# Minibinder mutations against a Thermus DUF72 domain-containing protein

Target, a DUF72 domain-containing protein from Thermus: MILEGLKGYRGYPGGFKAYAKAFPTVELSWWHRVGDKRTISRLRSLAPAGFRFSVFGHKHFSFQPSGEERRTLRRFLRRFGLFGEKRGAVRIAVPQGLDPTQLARWLDLLEEVLKEVGPVPLAFQAEEALHPLLKERGYALVNQTGGPFLYLVDPEEIPREGEGYLYRSPTSSQAAPSALHSRAEVERD

Starting minibinder: MTDEEEDAMEARVYPEAFAKKLLIFAAVDEGGLAEARKLYRATLETLSPEEREYLESQVEERLAIN

Backbone model:
């Protein structure tokens, strides 16, 4: 079973309540900053049973396995954890050209944090050269089969089998212009 | 780091924006969406670029719920 939703609910006619009646899941964008805990609490309380919140950490991480990166990972994953039973998955975009050895060291750091905060479903968006490393570590890959779950983003093809999530860009009718979005946030995606 | 420690850090780094964020949230929680939007827009005009970016990242998602 694949839960299908949009990349965000901003501008959806009728707000989040209407969104959650129409879709079983949403992908939130935690680009530079995680969501506020009070906002997460409100979203969680409004969402119906079985609804799932995924988050996209596009450009949120430095991929430098440092103490500062550990704090960033811990904060991100703990905030995601506030969705509780309504957690979907976390999408992480790996920068173009990242050295596989550096990614491996960063994954070691991530896995230390996962021991502290508990398991989190993770899906990586990465260039093909990095796919063997990520698969070996047991992570899902965006728009790929063969991982622990599916995480599909504007897919050209939908696999016939497997469970997970599918997120599409909203159409103009699904993101009414009355909702204000930062131009910078839109362009940085 | 605990949630309280994270709030304290945000309040230290973005003191004006953090304080206004909480006032905007309280206004929306009390059903004053128009009042909250007015306070939000007015606050953005007074903030530094960094505090403006912080406030936008925090408030836009909350207001979009409605």
């Amino acid at each position: 079973m694949i839960l299908e939703g949009l990349k965000g609910y901003r501008g959806y006619p009728g707000g989040f309540k209407a969104y959650a009646k129409a879709f079983p899941t949403v992908e939130l964008s935690w680009w530079h900053r995680v969501g506020d805990k009070r906002t997460i609490s409100r979203l969680r309380s409004l969402a119906p049973a079985g609804f799932r919140f995924s988050v996209f950490g596009h450009k949120h991480f430095s991929f430098q396995p440092s103490g500062e990166e550990r704090r960033t990972l811990r904060r991100f994953l703990r905030r995601f954890g506030l969705f509780g039973e309504k957690r979907g998955a976390v999408r992480i975009a790996v920068p173009q050209g990242l050295d596989p050895t550096q990614l491996a060291r960063w994954l070691d750091l991530l896995e230390e944090v996962l021991k502290e905060v508990g398991p989190v479903p993770l899906a990586f968006q990465a260039e093909e050269a990095l796919h063997p490393l990520l698969k070996e570590r047991g992570y899902a890959l965006v728009n790929q089969t063969g991982g622990p779950f599916l995480y599909l983003v504007d897919p050209e093809e939908i696999p016939r089998e497997g469970e997970g999530y599918l997120y599409r860009s909203p159409t103009s009718s699904q993101a009414a212009p009355s909702a204000l979005h930062s131009r910078a946030e839109v362009e940085r995606d | 780091m605990t949630d309280e420690e994270e709030d304290a850090m945000e309040a230290r780094v973005y003191p004006e924006a953090f304080a206004k964020k909480l006032l905007i949230f309280a206004a929306v929680d009390e059903g004053g969406l128009a009042e909250a939007r007015k306070l939000y827009r007015a606050t953005l005009e007074t903030l530094s670029p960094e505090e403006r970016e912080y406030l936008e990242s925090q408030v836009e998602e909350r207001l979009a719920i409605n």

All structures and effects described here are computed predictions of the binding interface, not measurements.

## E10->K

E10->K makes the binder far less likely to bind, by the model. In the parent sequence, E10 on helix 1 forms a salt bridge with target R79, whereas the mutant has no reliable placement on the target. Lysine reverses the charge, probably turning attraction into repulsion.

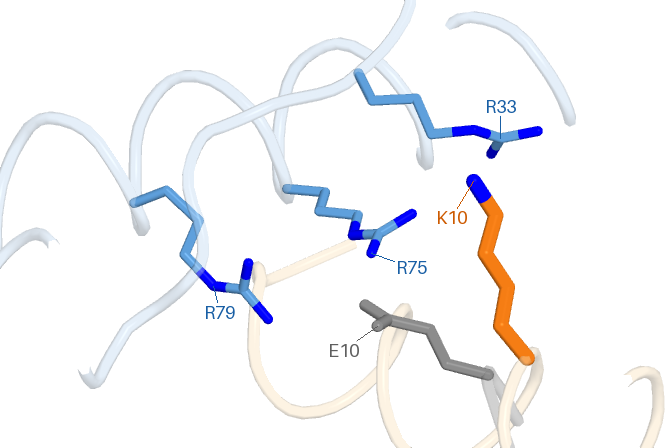
E10->K laid onto the parent's pose near target R33, R75 and R79, with the old side chain gray, the new one orange and target residues blue. Each close-up shows one of several predicted models, with close polar atoms joined by dashes; the discussion ignores those that don't recur across predictions.

## F25->S

With F25->S, predicted binding becomes much less likely. F25 on binder helix 2 rests against target D36 and R38, and with serine the model cannot settle on a bound arrangement. The small polar side chain presumably cannot replace the ring's broad contact surface.

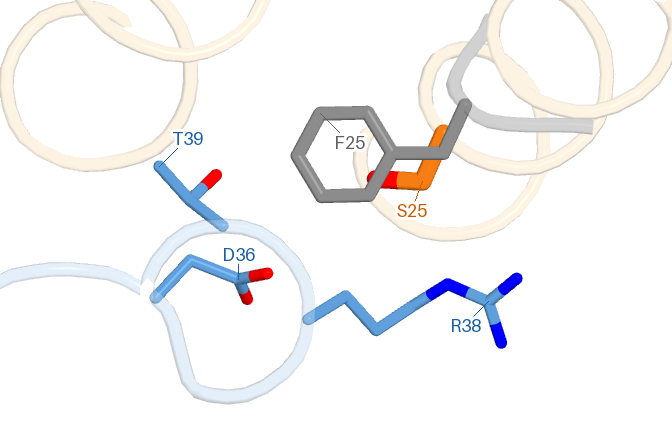
F25->S beside target D36, R38 and T39.

## L22->M

The L22->M mutant is about as likely to bind as the parent sequence, by the model. Both side chains lie against target R38 from helix 2, so flexible methionine seems an adequate substitute for leucine. The parent keeps L22.

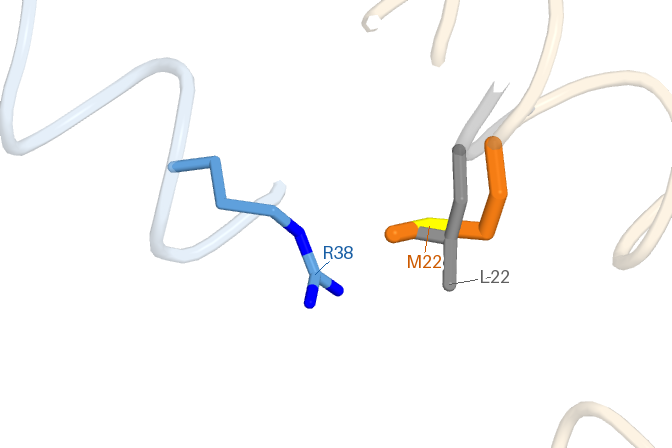
L22->M beside target R38.

## N66->E

N66->E makes binding more likely in the model. The binder's last residue only grazes the target, at G14 and G15 as asparagine and at G15 and R42 as glutamate. No salt bridge appears, but a negative charge near target R42 may offer a looser attraction. This mutant becomes the parent sequence.

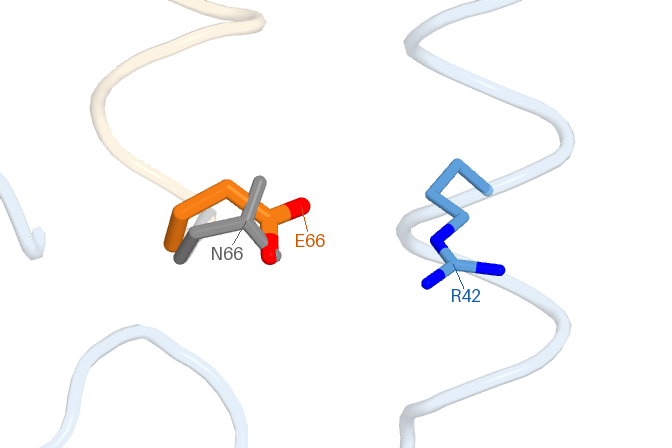
N66->E near target R42.

## K21->H

The model rates K21->H far less likely to bind. K21 on binder helix 2 forms a salt bridge with target D36, despite lying near the like charge of target R38. Shorter, mostly neutral histidine makes only a hydrogen bond to D36. Salt bridges from binder D7 to target R38 and binder E10 to target R79 also disappear, suggesting that K21 helps hold the surrounding charge network together.

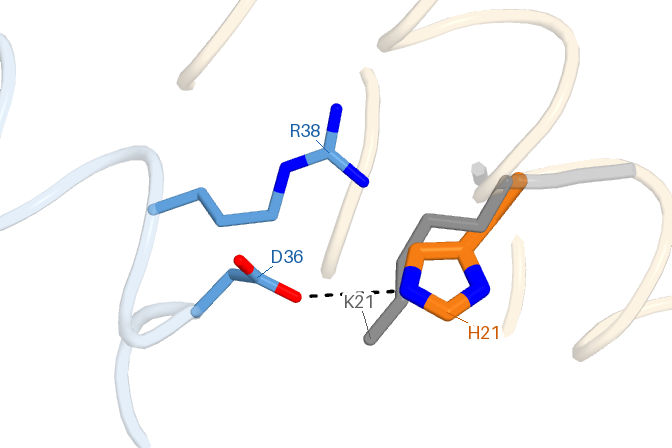
K21->H beside target D36 and R38.

## E66->K

E66->K sharply lowers the predicted likelihood of binding. The parent's glutamate lightly touches target G15 and R42, while the lysine mutant yields no dependable complex. Repulsion from R42 is a plausible cause, though such faint contacts do not fully explain so large an effect.

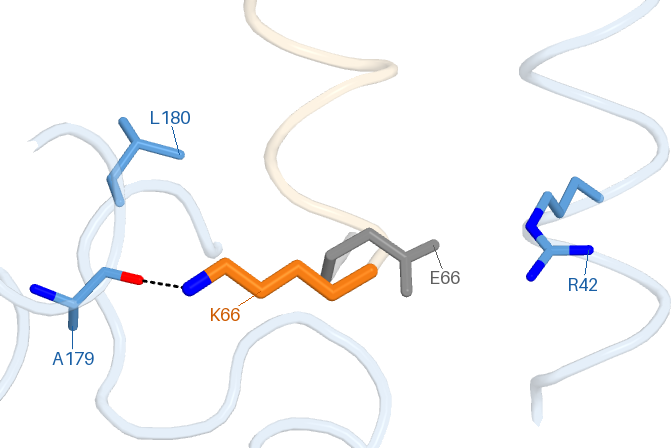
E66->K near target R42, A179 and L180.

## E10->G

The E10->G mutant is much less likely to bind, by the model. In the current parent, E10 forms salt bridges with target R75 and R79, although target D36 is also close. With glycine, the binder's placement becomes uncertain. Glycine can destabilize a helix, but the similar result with lysine points to the lost carboxylate as a shared cause.

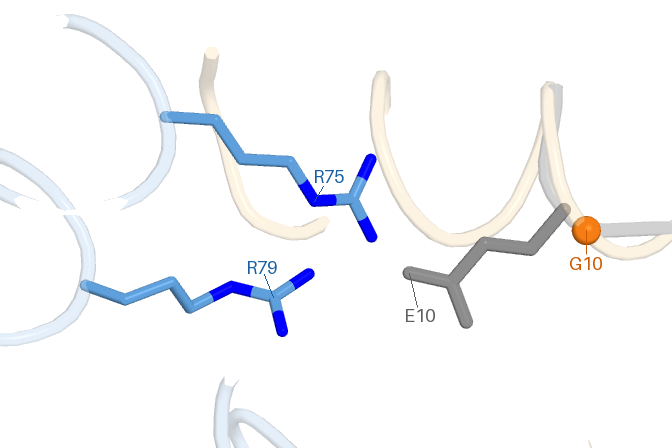
E10->G laid onto the parent's pose near target R75 and R79.

## E61->P

By the model, E61->P is more likely to bind. E61 on binder helix 4 makes a backbone hydrogen bond to target Y9 and leans on target T39. Proline keeps the bond and gives up the T39 contact, so the contacts do not explain the gain. Its rigid ring might favor a useful backbone shape near the helix end. The mutation joins E66 in the new parent sequence.

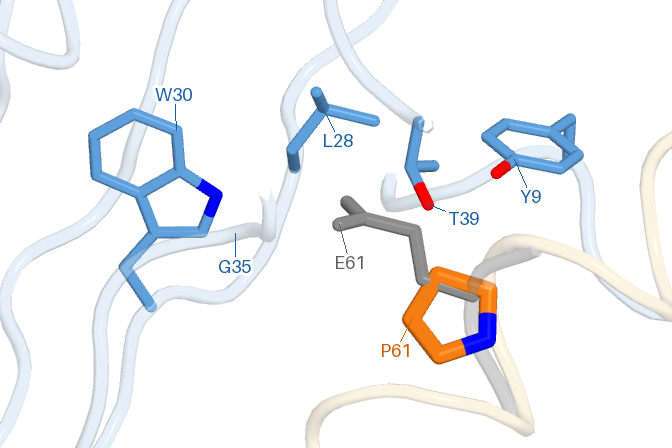
E61->P with target Y9, L28, W30, G35 and T39.

## I65->P

I65->P leaves the binder far less likely to bind in the prediction. I65 on helix 4 nestles against target Y9, F16, R42 and L43, and its backbone hydrogen-bonds with that of F16. The mutant has no convincing docked position. Proline offers less hydrophobic reach and no backbone NH, so it could disrupt both the packing and the backbone pairing.

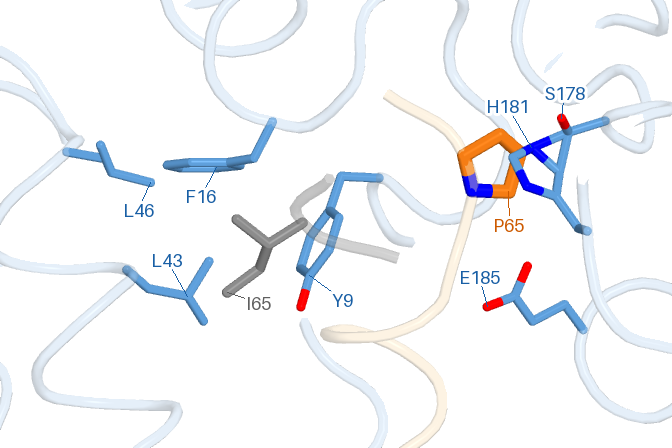
I65->P laid onto the parent's pose among target Y9, F16, L43, L46, S178, H181 and E185.

## F25->M

Binding is less likely with F25->M, by the model. Methionine retains the contact with target D36 but loses the one phenylalanine makes with target R38. The penalty is milder than with serine, suggesting that bulk helps and that a flat aromatic ring best suits the neighboring arginine.

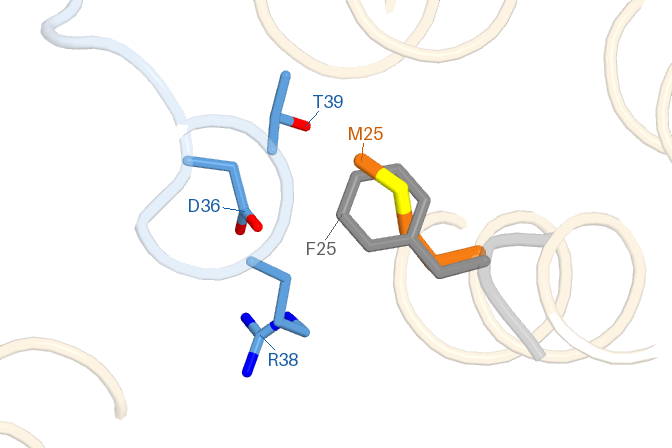
F25->M beside target D36, R38 and T39.

## E66->N

Restoring asparagine with E66->N makes predicted binding less likely. Glutamate in this parent just brushes target G15, and asparagine brushes G14 and G15, so direct contacts explain little. The order of preference, glutamate over asparagine over lysine, fits a longer-range attraction to the positively charged target surface.

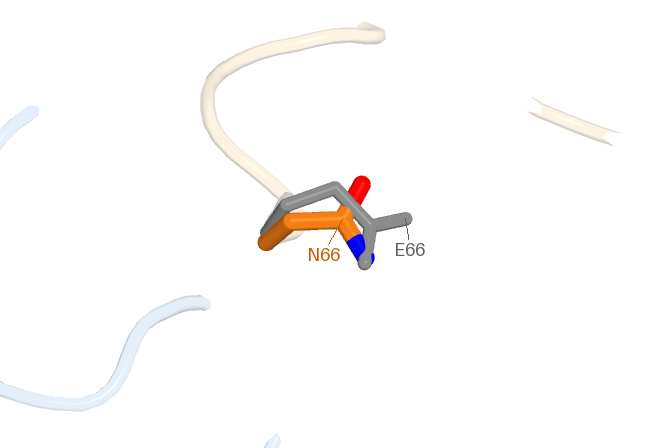
E66->N, with no target residue close enough to be drawn.

## R41->E

R41->E leaves the modelled likelihood of binding essentially unchanged. Neither side chain at this position on binder helix 3 makes a consistent contact with the target, which may explain why charge reversal is tolerated. Elsewhere, binder E60 gains contact with target S182 without evident benefit. The mutation is not carried forward.

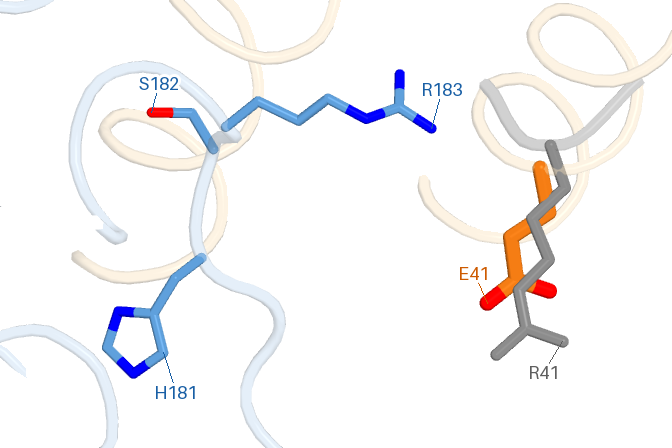
R41->E near target H181, S182 and R183.

## Q58->V

The model finds Q58->V about equally likely to bind. Q58 on binder helix 4 hydrogen-bonds to the backbone of target V34, whereas valine only skims target R33 and T39. Binder Y14 also loses its hydrogen bond to target R33. New contacts may offset these losses: binder S57 hydrogen-bonds to that same arginine, while binder R62 lies against target R42 and binder E66 forms a salt bridge with it. Q58 stays in the parent sequence.

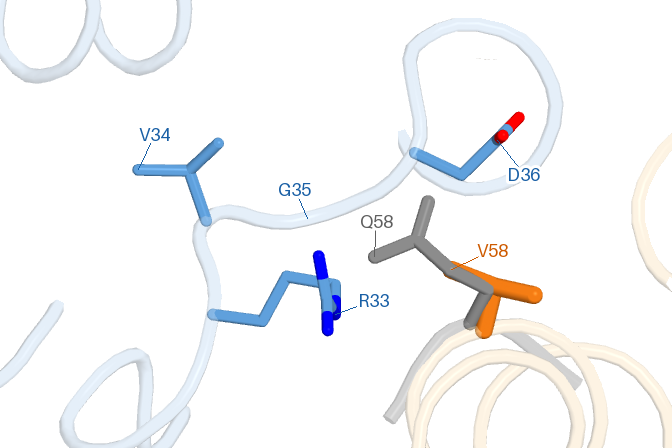
Q58->V beside target R33, V34, G35 and D36.

## R41->Q

With R41->Q, the binder is no more or less likely to bind, by the model. Glutamine, like arginine, has no lasting contact with the target. Positive, negative and neutral side chains all fare alike here, consistent with a position outside the working interface. The parent retains R41.

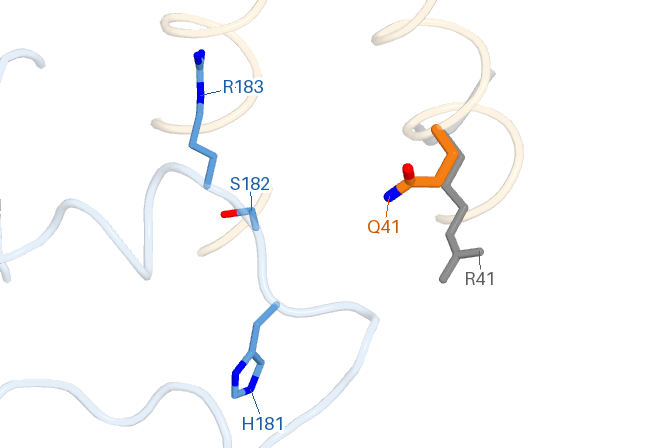
R41->Q near target H181, S182 and R183.

## Q58->K

Q58->K is predicted to be less likely to bind. Lysine preserves the hydrogen bond to the target V34 backbone and adds contact with target R33, but brings positive charge near target R75 and R79. Binder E10 loses its salt bridge with target R79, and binder E60 its contact with target R10. Since valine is tolerated without the hydrogen bond, the added charge is the likelier problem.

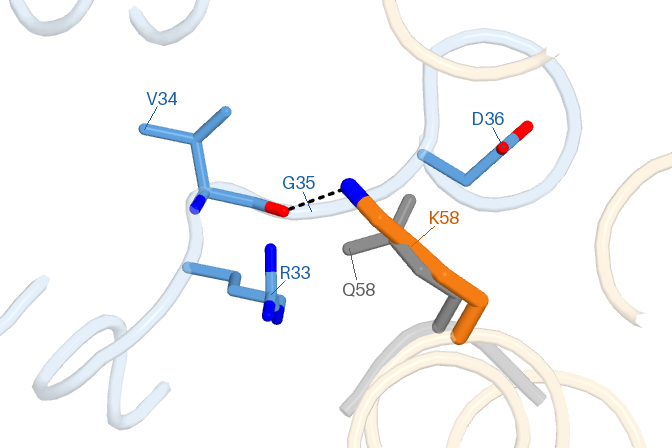
Q58->K beside target R33, V34, G35 and D36.

## L22->F

The L22->F mutation makes binding less likely in the model. L22 hardly reaches target R38 in this parent, and phenylalanine presses against it more fully, while binder R62 loses contact with target T39. Given that methionine is tolerated, the bulkier, stiffer ring may shift how the binder sits.

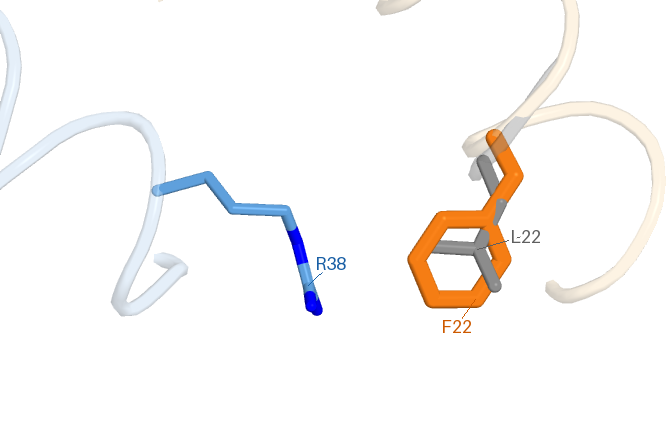
L22->F beside target R38.

## The resulting design

The best design overall carries E61->P and N66->E: MTDEEEDAMEARVYPEAFAKKLLIFAAVDEGGLAEARKLYRATLETLSPEEREYLESQVEPRLAIE

By the model, it is more likely to bind than the starting design, and its interface is predicted with confidence.

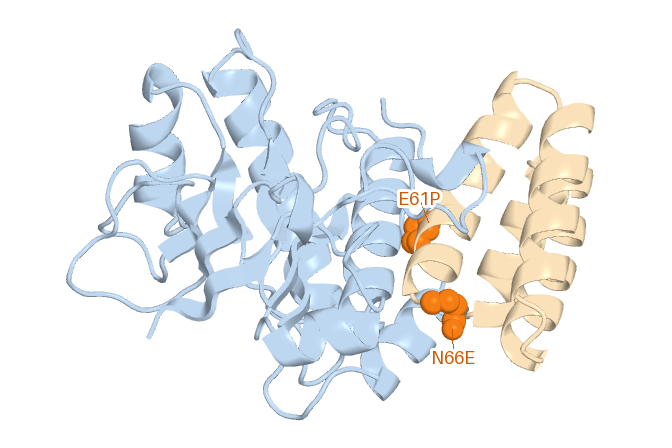
The whole final complex, with the target pale blue, the binder pale orange and the side chains that differ from the start as orange spheres.

## What the target favors

The predictions favor acidic binder residues facing this arginine-rich site. On helix 1, E10 pairs with target R75 and R79, and both replacements are heavily penalized. Binder E6 also pairs with target R79, D7 with target K37 and R38, E53 with target R33, and E60 with target R10, though these positions remain untested.

On binder helix 2, the model prefers lysine at position 21 to meet target D36, and an aromatic ring at 25 to cover target D36 and R38. Position 22 accepts leucine or methionine.

Toward the binder's C-terminus, hydrophobic I65 appears to anchor against target Y9, F16, R42 and L43, with its backbone free to pair with F16. Proline is favored over glutamate at binder position 61, and glutamate is preferred at 66. Position 58 accepts neutral glutamine or valine, while 41 is indifferent to the charges tried.

The predictions argue against positive charge at binder positions 10, 58 and 66, glycine at 10, histidine at 21, phenylalanine at 22, smaller nonaromatic side chains at 25, and proline at 65.